Scientist: How does an antibody grip a surface where charged side chains crowd around nonpolar ones, and loops run alongside strands? That is the problem posed by this site on an archaeal elongation factor Tu-type domain-containing protein.

The target sequence is: MVYPGRLLYLKDHTFRAKGPAIVGMRVVAGRVHIGQRIMKLDGTPVGQIKSLRTRDSEDVKQGVEGDELAVAVRGPTVGRHIEELDEFYVDVPESHAKRLKNIELDSKEQEILDELIKLHRKENHFWGR

The starting antibody Fv is: VH: QVQLVQSGAEVKKPGSSVKVSCKASGYTFDLYNIHWVRQAPGQGLEWIGWIAPLDNYTEYNEKFKGKATITADESTNTAYMELSSLRSEDTAVYYCARQEFGRTLEYWGQGTLVTVSS VL: DIQMTQSPSTLSASVGDRVTITCRSSQSLLLSDGENYLEWYQQKPGKAPKLLIYKASNLESGVPARFSGSGSGTEFTLTISSLQPDDFATYYCFQYLKRPFTFGQGTKVEVK

A model of the two together, with the target as the first chain:
């Protein structure tokens, strides 16, 4: 199950600009997991999370609210596709969004899900129904 | 524990160059930016620039472009700053410092005095 | 470039005094993430600077609780609630909002 998440690309935390981009991010709400795709807050696709590392350089599979992680993302180049202080949503697949409607989410997770549905419905009015 | 150990003091003649080293230990070198800061005798602190060691990605204070070159060697966990075309006004203590998530210069090297005199 | 101006340049004080140092930036240090990109450092002669306060008001681990930071935007304050012998030093504010990052000129706190 892919849960809602919101990430902030931290200032001055660019470790690798490309191939994959490796940058410092804070999980500002919800959660994030390796393998998930992320998008900008306007819905623009960004890429796929390849790895998450803690401050102690330990690989982890998931980040939760408040975590600050080195995030490897396949797809973007820093300065071209993403830049410092960009925020991202975890791109929840439509089938997962339908199932999440039957699950109690915290208020921040619910807000993210509502925004994802709104964004996707701009192109598909019935998305997530 | 996180440690930054810098190379020893240098006495140089005008027109020469110097390369100051900053050897890091106690953490994963490539995930933390290393900053360089100088302090001329009796003066305040000036930011020179920083490096992200993983990709040798650097940013410089424009004042020091052409004067300072910052590099890093992941294999030895060491950052370097080379100062070229030394002049007397380059006399200062040069510090390296490690950037930390959510704050900046938490861990500092002991400083390296570079003295430029004829 | 963002210019950082501290006042006073020198401060004479006694053990037990409340000490206040101000720092003014030429541009707001408050960013869209809700954080002020301002730090305070302590430096003693012959030693590297020591981080005291980050993001304007957060106390660094191991720093005594008598130190506090406040302010937002363009005006910031470092306060020492009851000065101790170990606190006679020079204090610098530092902005890390925009490159080049810049320090204030410093405030020397010395024995009265």
């Amino acid at each position: 199950m892919v849960y809602p998440g919101r990430l902030l690309y931290l200032k001055d935390h660019t470790f690798r600009a490309k191939g994959p981009a490796i940058v410092g991010m804070r999980v500002v709400a919800g959660r994030v997991h390796i393998g998930q795709r992320i998008m900008k807050l306007d819905g623009t696709p960004v890429g796929q999370i390849k790895s998450l590392r803690t401050r102690d350089s330990e690989d982890v599979k998931q980040g939760v609210e408040g975590d600050e992680l080195a995030v490897a993302v396949r797809g973007p180049t820093v300065g071209r596709h993403i830049e410092e202080l960009d925020e991202f949503y975890v791109d929840v697949p439509e089938s997962h969004a339908k199932r999440l409607k039957n699950i109690e989410l915290d208020s921040k997770e619910q807000e993210i899900l509502d925004e994802l549905i709104k964004l996707h419905r701009k192109e598909n009015h019935f998305w997530g129904r | 524990q996180v440690q930054l150990v810098q190379s020893g003091a240098e006495v140089k003649k005008p027109g020469s160059s110097v390369k100051v080293s900053c050897k890091a230990s106690g953490y994963t070198f490539d995930l933390y930016n290393i900053h360089w800061v100088r302090q001329a005798p009796g003066q305040g602190l000036e930011w020179i620039g920083w490096i992200a060691p993983l990709d040798n990605y650097t940013e410089y204070n424009e004042k020091f472009k052409g004067k300072a070159t910052i590099t890093a060697d992941e294999s030895t966990n060491t950052a370097y700053m080379e100062l070229s075309s030394l002049r007397s006004e380059d006399t200062a203590v040069y510090y390296c410092a490690r950037q930390e998530f959510g704050r900046t210069l938490e861990y500092w090297g002991q400083g390296t005095l570079v003295t430029v005199s004829s | 470039d963002i210019q950082m101006t501290q006042s006073p340049s020198t401060l004479s004080a006694s053990v037990g005094d409340r000490v206040t140092i101000t720092c003014r930036s030429s541009q707001s240090l408050l960013l869209s993430d809700g954080e002020n990109y301002l730090e305070w450092y302590q430096q003693k002669p012959g030693k590297a600077p020591k981080l005291l306060i980050y993001k304007a008001s957060n106390l660094e681990s191991g720093v005594p609780a008598r130190f506090s930071g406040s302010g937002s935007g363009t005006e910031f304050t470092l306060t020492i609630s009851s000065l101790q012998p170990d606190d006679f030093a020079t204090y610098y504010c530092f902005q890390y909002l925009k490159r080049p990052f810049t320090f204030g000129q410093g405030t020397k706190v010395e024995v009265k």

Colleague: All the structures and binding effects here are predicted by computation, not measured in a laboratory. Numbering runs sequentially along each chain, not by an antibody scheme. Each candidate is built on, and compared with, the best design so far, the incumbent.

Scientist: What does light-chain Arg99Lys do?

Colleague: It ranks about the same, so arginine stays. In CDR-L3, arginine forms salt bridges with target Asp12 and Glu84, while lysine keeps only the one to Asp12. The second bridge seems to add little here.

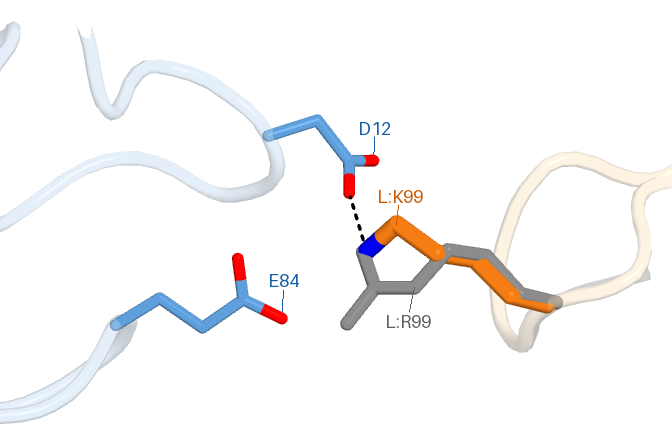
Light-chain Arg99Lys beside target Asp12 and Glu84, with the old side chain gray, the new one orange and target residues blue. The close-ups each come from a single predicted structure, whose polar contacts are dashed; only those that persist from model to model count as bonds in the text.

Scientist: And heavy-chain Ala52Tyr + Phe101Asn + Arg103Asp?

Colleague: That ranks far worse, with no reliable bound structure. In the incumbent, heavy-chain Ala52 rests on target Phe15, and heavy-chain Phe101, in CDR-H3, nestles among target His13, Phe15, Arg55, Glu68 and Leu69. Crowding the first spot or losing the ring could outweigh any relief from removing heavy-chain Arg103's positive charge near target Arg55.

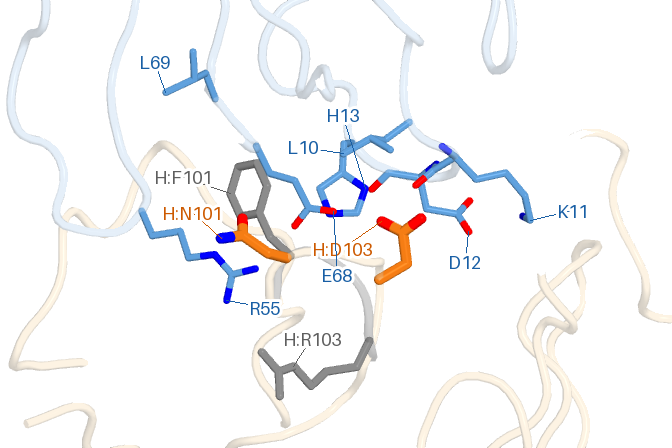
Heavy-chain Phe101Asn + Arg103Asp overlaid on the incumbent's pose, near target His13, Arg55, Glu68 and Leu69.

Scientist: How about heavy-chain Asp30Asn + Ala52Val + Tyr57Arg?

Colleague: Predicted affinity increases, and this becomes the incumbent. In CDR-H2, Val52 keeps alanine's contact with target Phe15, and Arg57 hydrogen-bonds to the backbone of target Thr14, which tyrosine only grazed. In CDR-H1, Asn30 makes no lasting contact, and aspartate made little. The new bond may help, but the credit belongs to the set.

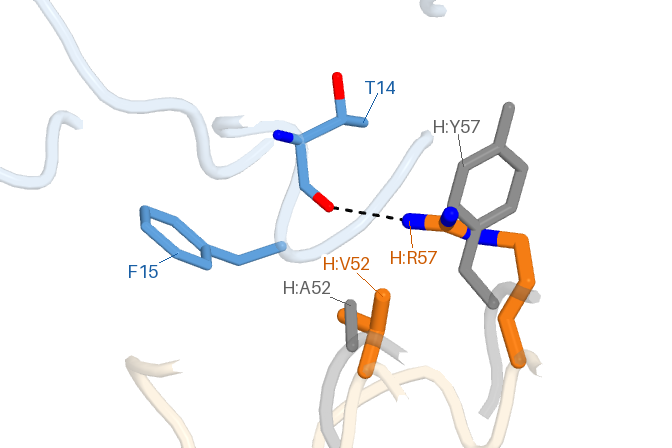
Heavy-chain Ala52Val + Tyr57Arg with target Thr14 and Phe15.

Scientist: What happens with light-chain Leu97Ala?

Colleague: It is a better predicted binder and is carried forward. This CDR-L3 residue hydrogen-bonds to target Lys11 through its own backbone, so the bond survives trimming the side chain. The contacts don't explain the gain; the only addition is light-chain Arg99 approaching the like-charged target Lys11.

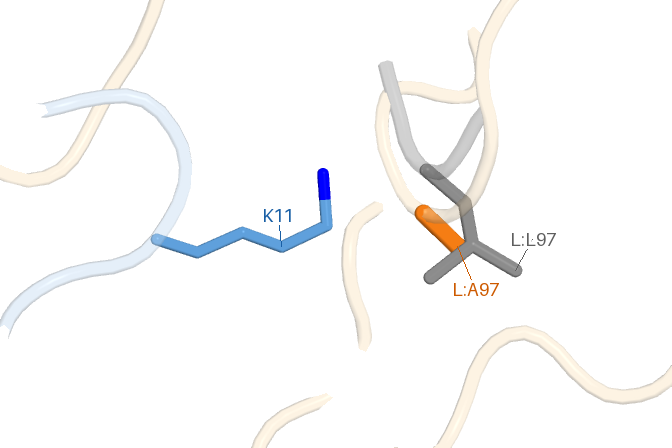
Light-chain Leu97Ala next to target Lys11.

Scientist: What about heavy-chain Asp55Gln?

Colleague: Predicted affinity is essentially unchanged, and the incumbent stands. Both side chains lie against target Arg16 and hydrogen-bond to the backbone of target Ala17. A neutral amide can do both jobs, so negative charge appears unnecessary at this CDR-H2 position.

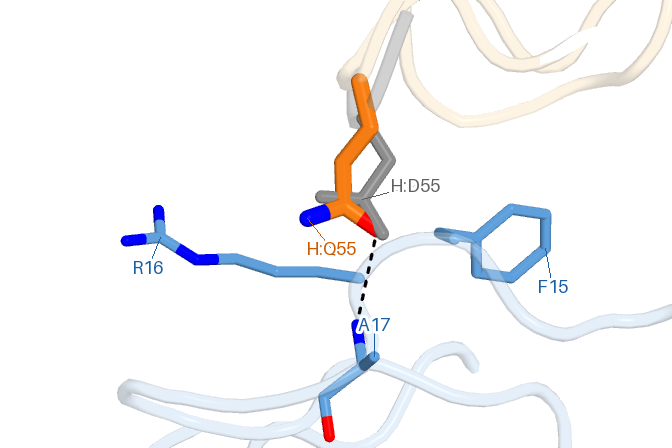
Heavy-chain Asp55Gln beside target Phe15, Arg16 and Ala17.

Scientist: And light-chain Asp33Val?

Colleague: It ranks level with the incumbent and is not kept. Either residue, in CDR-L1, touches target Leu8 and Leu85. Valine looks the more natural partner for leucines, and light-chain Glu35 gains a salt bridge to target Arg26, yet no net benefit follows.

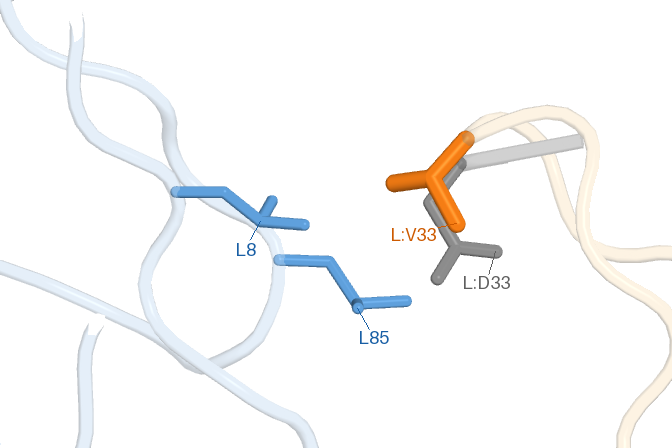
Light-chain Asp33Val with target Leu8 and Leu85.

Scientist: Take heavy-chain Tyr27Asp + Phe101His + light-chain Asp33Gly.

Colleague: That candidate is a far poorer predicted binder, and its placement on the target is uncertain. Heavy-chain Tyr27 had no stable target contact, and light-chain Asp33 touched the two leucines. Heavy-chain Phe101 had broad contacts, by now including target Leu10, so the smaller, more polar histidine is my suspect, though the other changes could disturb their loops.

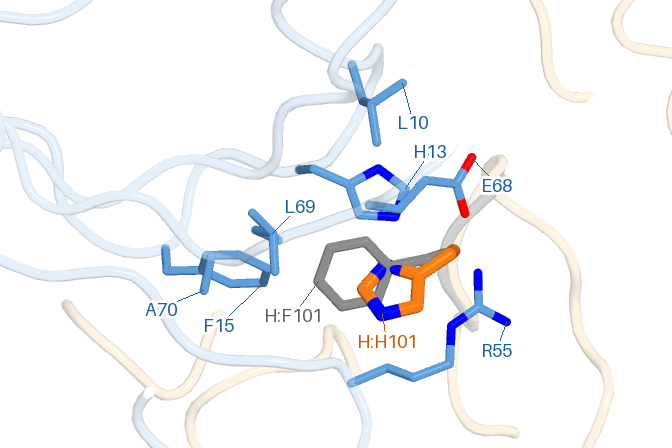
Heavy-chain Phe101His overlaid on the incumbent's pose, among target Leu10, His13, Phe15, Arg55 and Leu69.

Scientist: What does heavy-chain Phe101Trp do?

Colleague: It ranks better and takes over as incumbent. Tryptophan keeps all of phenylalanine's partners and also reaches target Gly24 and Ala70. The larger ring system probably fills this hollow between loops and strands more completely. Heavy-chain Leu31 also picks up contacts with target Phe15 and Arg55.

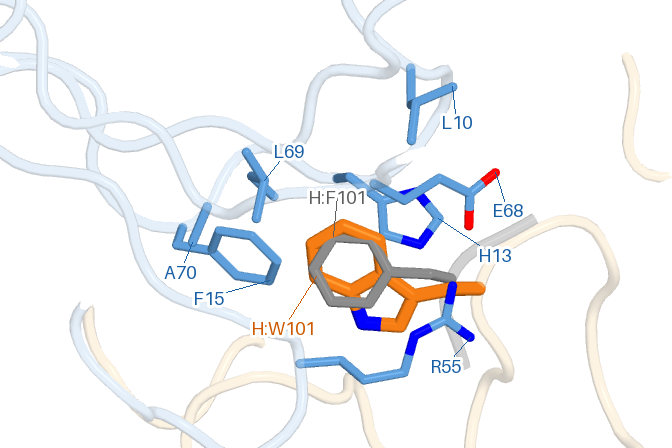
Heavy-chain Phe101Trp among target Leu10, His13, Phe15, Arg55, Glu68, Leu69 and Ala70.

Scientist: And heavy-chain Trp101Thr?

Colleague: Predicted affinity decreases sharply, so tryptophan stays. Threonine touches only target His13 and Glu68, giving up the rest, including nonpolar Leu10, Phe15 and Leu69. A short polar side chain presumably leaves the hollow mostly empty.

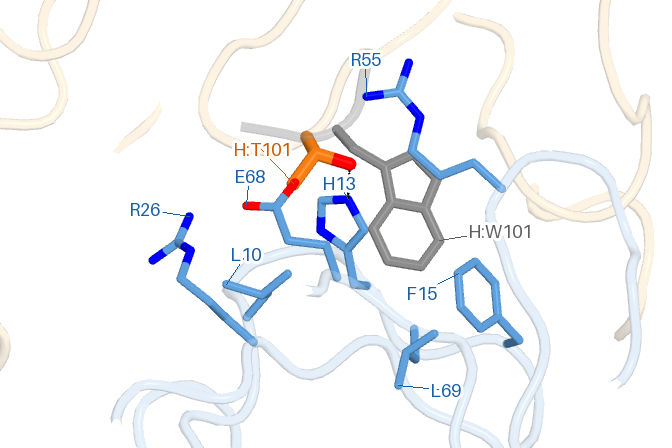
Heavy-chain Trp101Thr with target Leu10, His13, Phe15, Glu68 and Leu69.

Scientist: How does heavy-chain Leu31Asp + light-chain Leu31Lys + light-chain Tyr37Lys fare?

Colleague: It is predicted to bind far worse, with no dependable binding mode. Heavy-chain Leu31 lay against target Phe15, Arg55 and Ser57. Light-chain Leu31 and Tyr37 both met target Lys11, with the leucine also touching target Leu85. Charges now replace those packing surfaces, and the lysines may repel target Lys11, but the effects can't be separated.

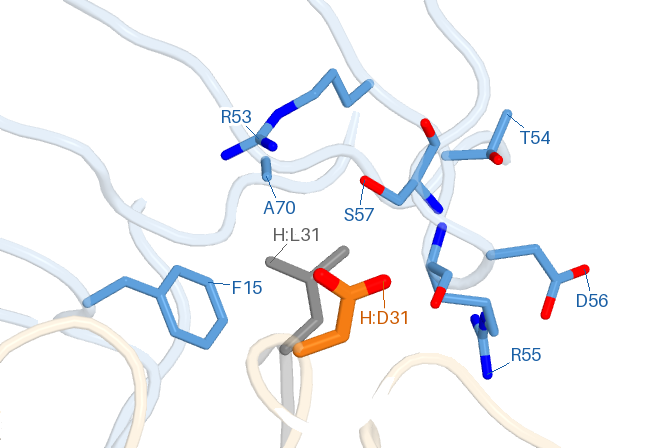
Heavy-chain Leu31Asp overlaid on the incumbent's pose, near target Phe15, Arg55 and Ser57.

Scientist: What of heavy-chain Val52Ala + Arg57Tyr + Glu106Asp?

Colleague: This ranks better and becomes the incumbent, restoring two starting residues. Ala52 still meets target Phe15, while Tyr57 trades arginine's backbone hydrogen bond for packing against target Thr14 and Ala17. Position 106 has no steady target contact either way. Heavy-chain Asn30 also gains a hydrogen bond to target Ser57. No single substitution can claim the gain, and the worth of these residues may depend on their surroundings.

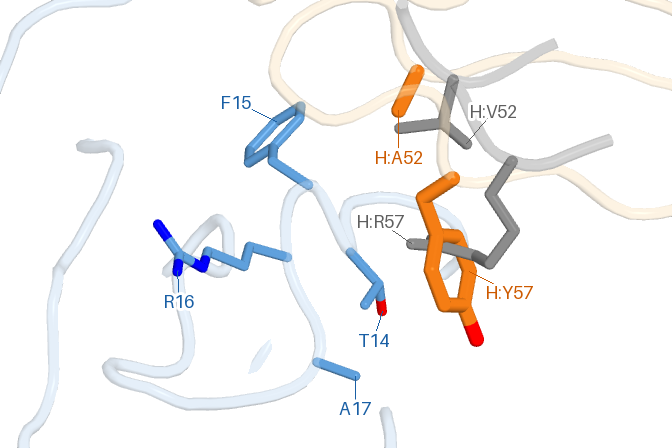
Heavy-chain Val52Ala + Arg57Tyr beside target Thr14, Phe15, Arg16 and Ala17.

Scientist: Then heavy-chain Tyr57Lys?

Colleague: It is a poorer predicted binder, so tyrosine remains. Lysine loses the packing on target Thr14 and Ala17 without finding a lasting partner, and heavy-chain Ala52 slips off target Phe15. Arginine at least made a hydrogen bond here, so I infer that missing contact matters more than positive charge.

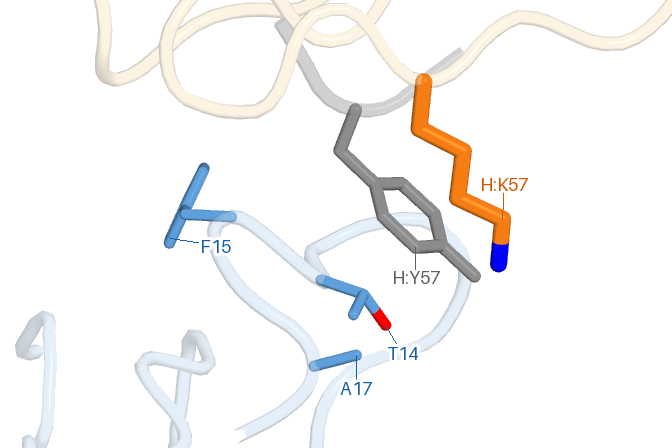
Heavy-chain Tyr57Lys with target Thr14, Phe15 and Ala17.

Scientist: What about heavy-chain Thr28Ser + Tyr32Asp + Ala52Lys?

Colleague: The candidate ranks far worse. Asp32 forms a salt bridge with target Arg55, where tyrosine had packed. Lys52 leaves target Phe15 to touch target Thr14 and hydrogen-bond to the backbone of target Asp12. Ser28 loses threonine's packing and hydrogen bond at target Asp56. The new polar links apparently fail to repay the lost fit, perhaps because charged groups must shed water to make them.

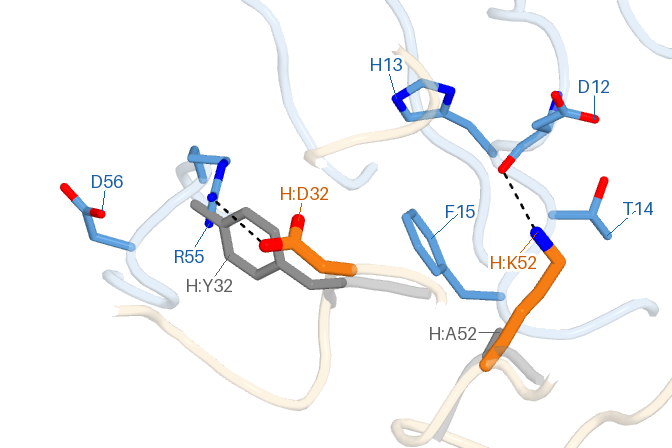
Heavy-chain Tyr32Asp + Ala52Lys near target Asp12, Thr14, Phe15 and Arg55.

Scientist: And heavy-chain Ala52Asp + Gln99Arg + light-chain Phe101Leu?

Colleague: Predicted affinity decreases steeply, and no trustworthy complex emerges. Heavy-chain Ala52 sat against target Phe15, an awkward neighbor for a carboxylate. Heavy-chain Gln99 only brushed target Asp12 and His13, and light-chain Phe101 rested on target Asp12. Buried charge, added bulk or the lost ring could each contribute.

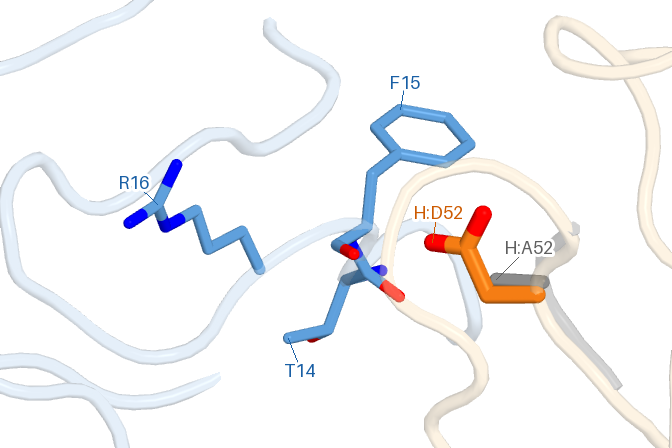
Heavy-chain Ala52Asp overlaid on the incumbent's pose, beside target Thr14, Phe15 and Arg16.

Scientist: What does heavy-chain Trp101Phe do in this background?

Colleague: It is predicted to bind far worse, and tryptophan is retained. Phenylalanine keeps every partner except target Ala70, and heavy-chain Asn30 loses its bond to target Ser57. Those modest changes don't fully explain so large a drop, but the direction again favors the bigger ring.

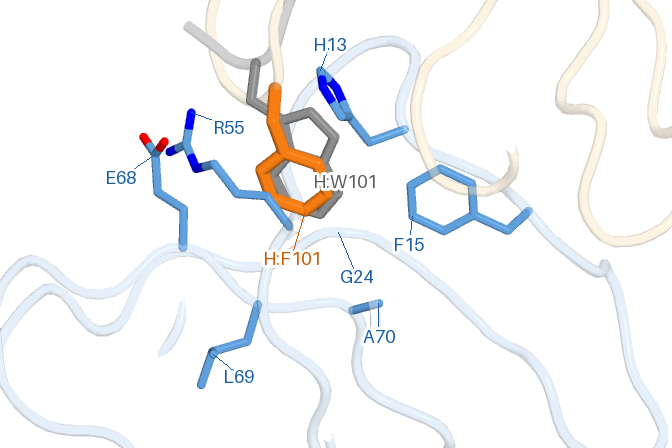
Heavy-chain Trp101Phe among target His13, Phe15, Gly24, Arg55, Glu68, Leu69 and Ala70.

Scientist: How about heavy-chain Tyr32Trp + light-chain Tyr37Ile + light-chain Arg99Val?

Colleague: That ranks far worse, and the model can't place it with confidence. The substitutions alter the packing of heavy-chain Tyr32 on target Arg55 and of light-chain Tyr37 on target Lys11. Valine also cannot make light-chain Arg99's salt bridges to target Asp12 and Glu84. Lysine was tolerated there, so losing the charge is one plausible cause.

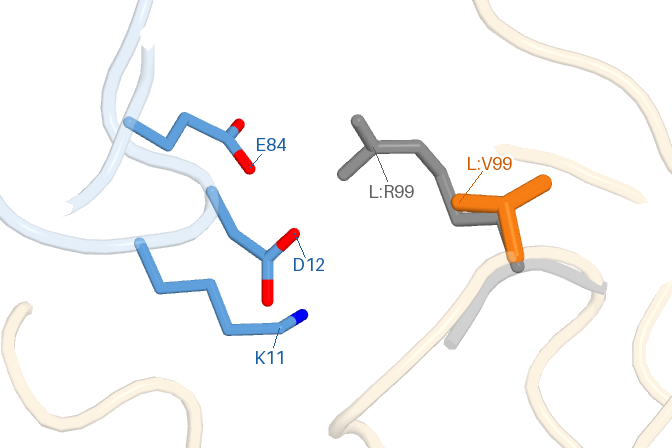
Light-chain Arg99Val overlaid on the incumbent's pose, near target Lys11, Asp12 and Glu84.

Scientist: And heavy-chain Asp55Asn + Glu100Ile + light-chain Tyr37Ile?

Colleague: It is a much poorer predicted binder. Heavy-chain Asn55 stays against target Arg16 and adds a hydrogen bond to the backbone of target Phe15. However, heavy-chain Ile100 forfeits glutamate's salt bridge to target Arg55, and light-chain Ile37 loses hold of target Lys11. Since glutamine was tolerated at heavy-chain position 55, the isoleucines are the likelier causes.

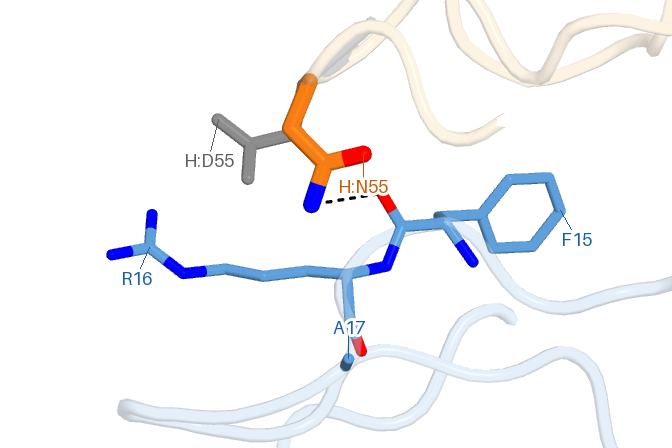
Heavy-chain Asp55Asn beside target Phe15, Arg16 and Ala17.

Scientist: Where does that leave the design?

Colleague: The best overall carries heavy-chain Asp30Asn + Phe101Trp + Glu106Asp + light-chain Leu97Ala. It ranks far better than the start, and its interface is predicted with confidence.

Its sequence is: VH: QVQLVQSGAEVKKPGSSVKVSCKASGYTFNLYNIHWVRQAPGQGLEWIGWIAPLDNYTEYNEKFKGKATITADESTNTAYMELSSLRSEDTAVYYCARQEWGRTLDYWGQGTLVTVSS VL: DIQMTQSPSTLSASVGDRVTITCRSSQSLLLSDGENYLEWYQQKPGKAPKLLIYKASNLESGVPARFSGSGSGTEFTLTISSLQPDDFATYYCFQYAKRPFTFGQGTKVEVK

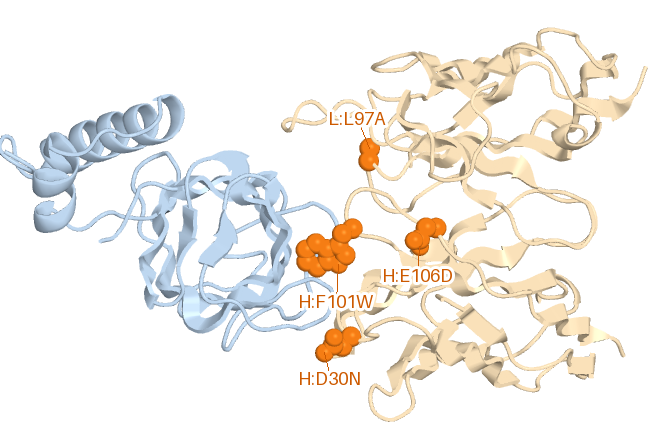
The whole final complex, with the target pale blue, the binder pale orange and side chains that differ from the start as orange spheres.

Scientist: So what does this target want from a binder?

Colleague: Above all, the predictions favor a large aromatic at heavy-chain 101, with tryptophan filling the hollow lined by target Leu10, His13, Phe15, Leu69 and Ala70. They prefer tyrosine to lysine at heavy-chain 57, against target Thr14 and Ala17, and alanine to leucine at light-chain 97, whose backbone holds target Lys11.

Evidence from combined substitutions is less certain. It favors a small nonpolar residue at heavy-chain 52 and leucine at heavy-chain 31, both against target Phe15. It also supports keeping heavy-chain Tyr32 and Glu100 at target Arg55, light-chain Leu31 and Tyr37 at target Lys11, and a positive light-chain 99 at target Asp12. Heavy-chain 55 and light-chain 33 look more forgiving. Avoid shrinking the central aromatic or replacing packed side chains with charges, even where a new salt bridge could form.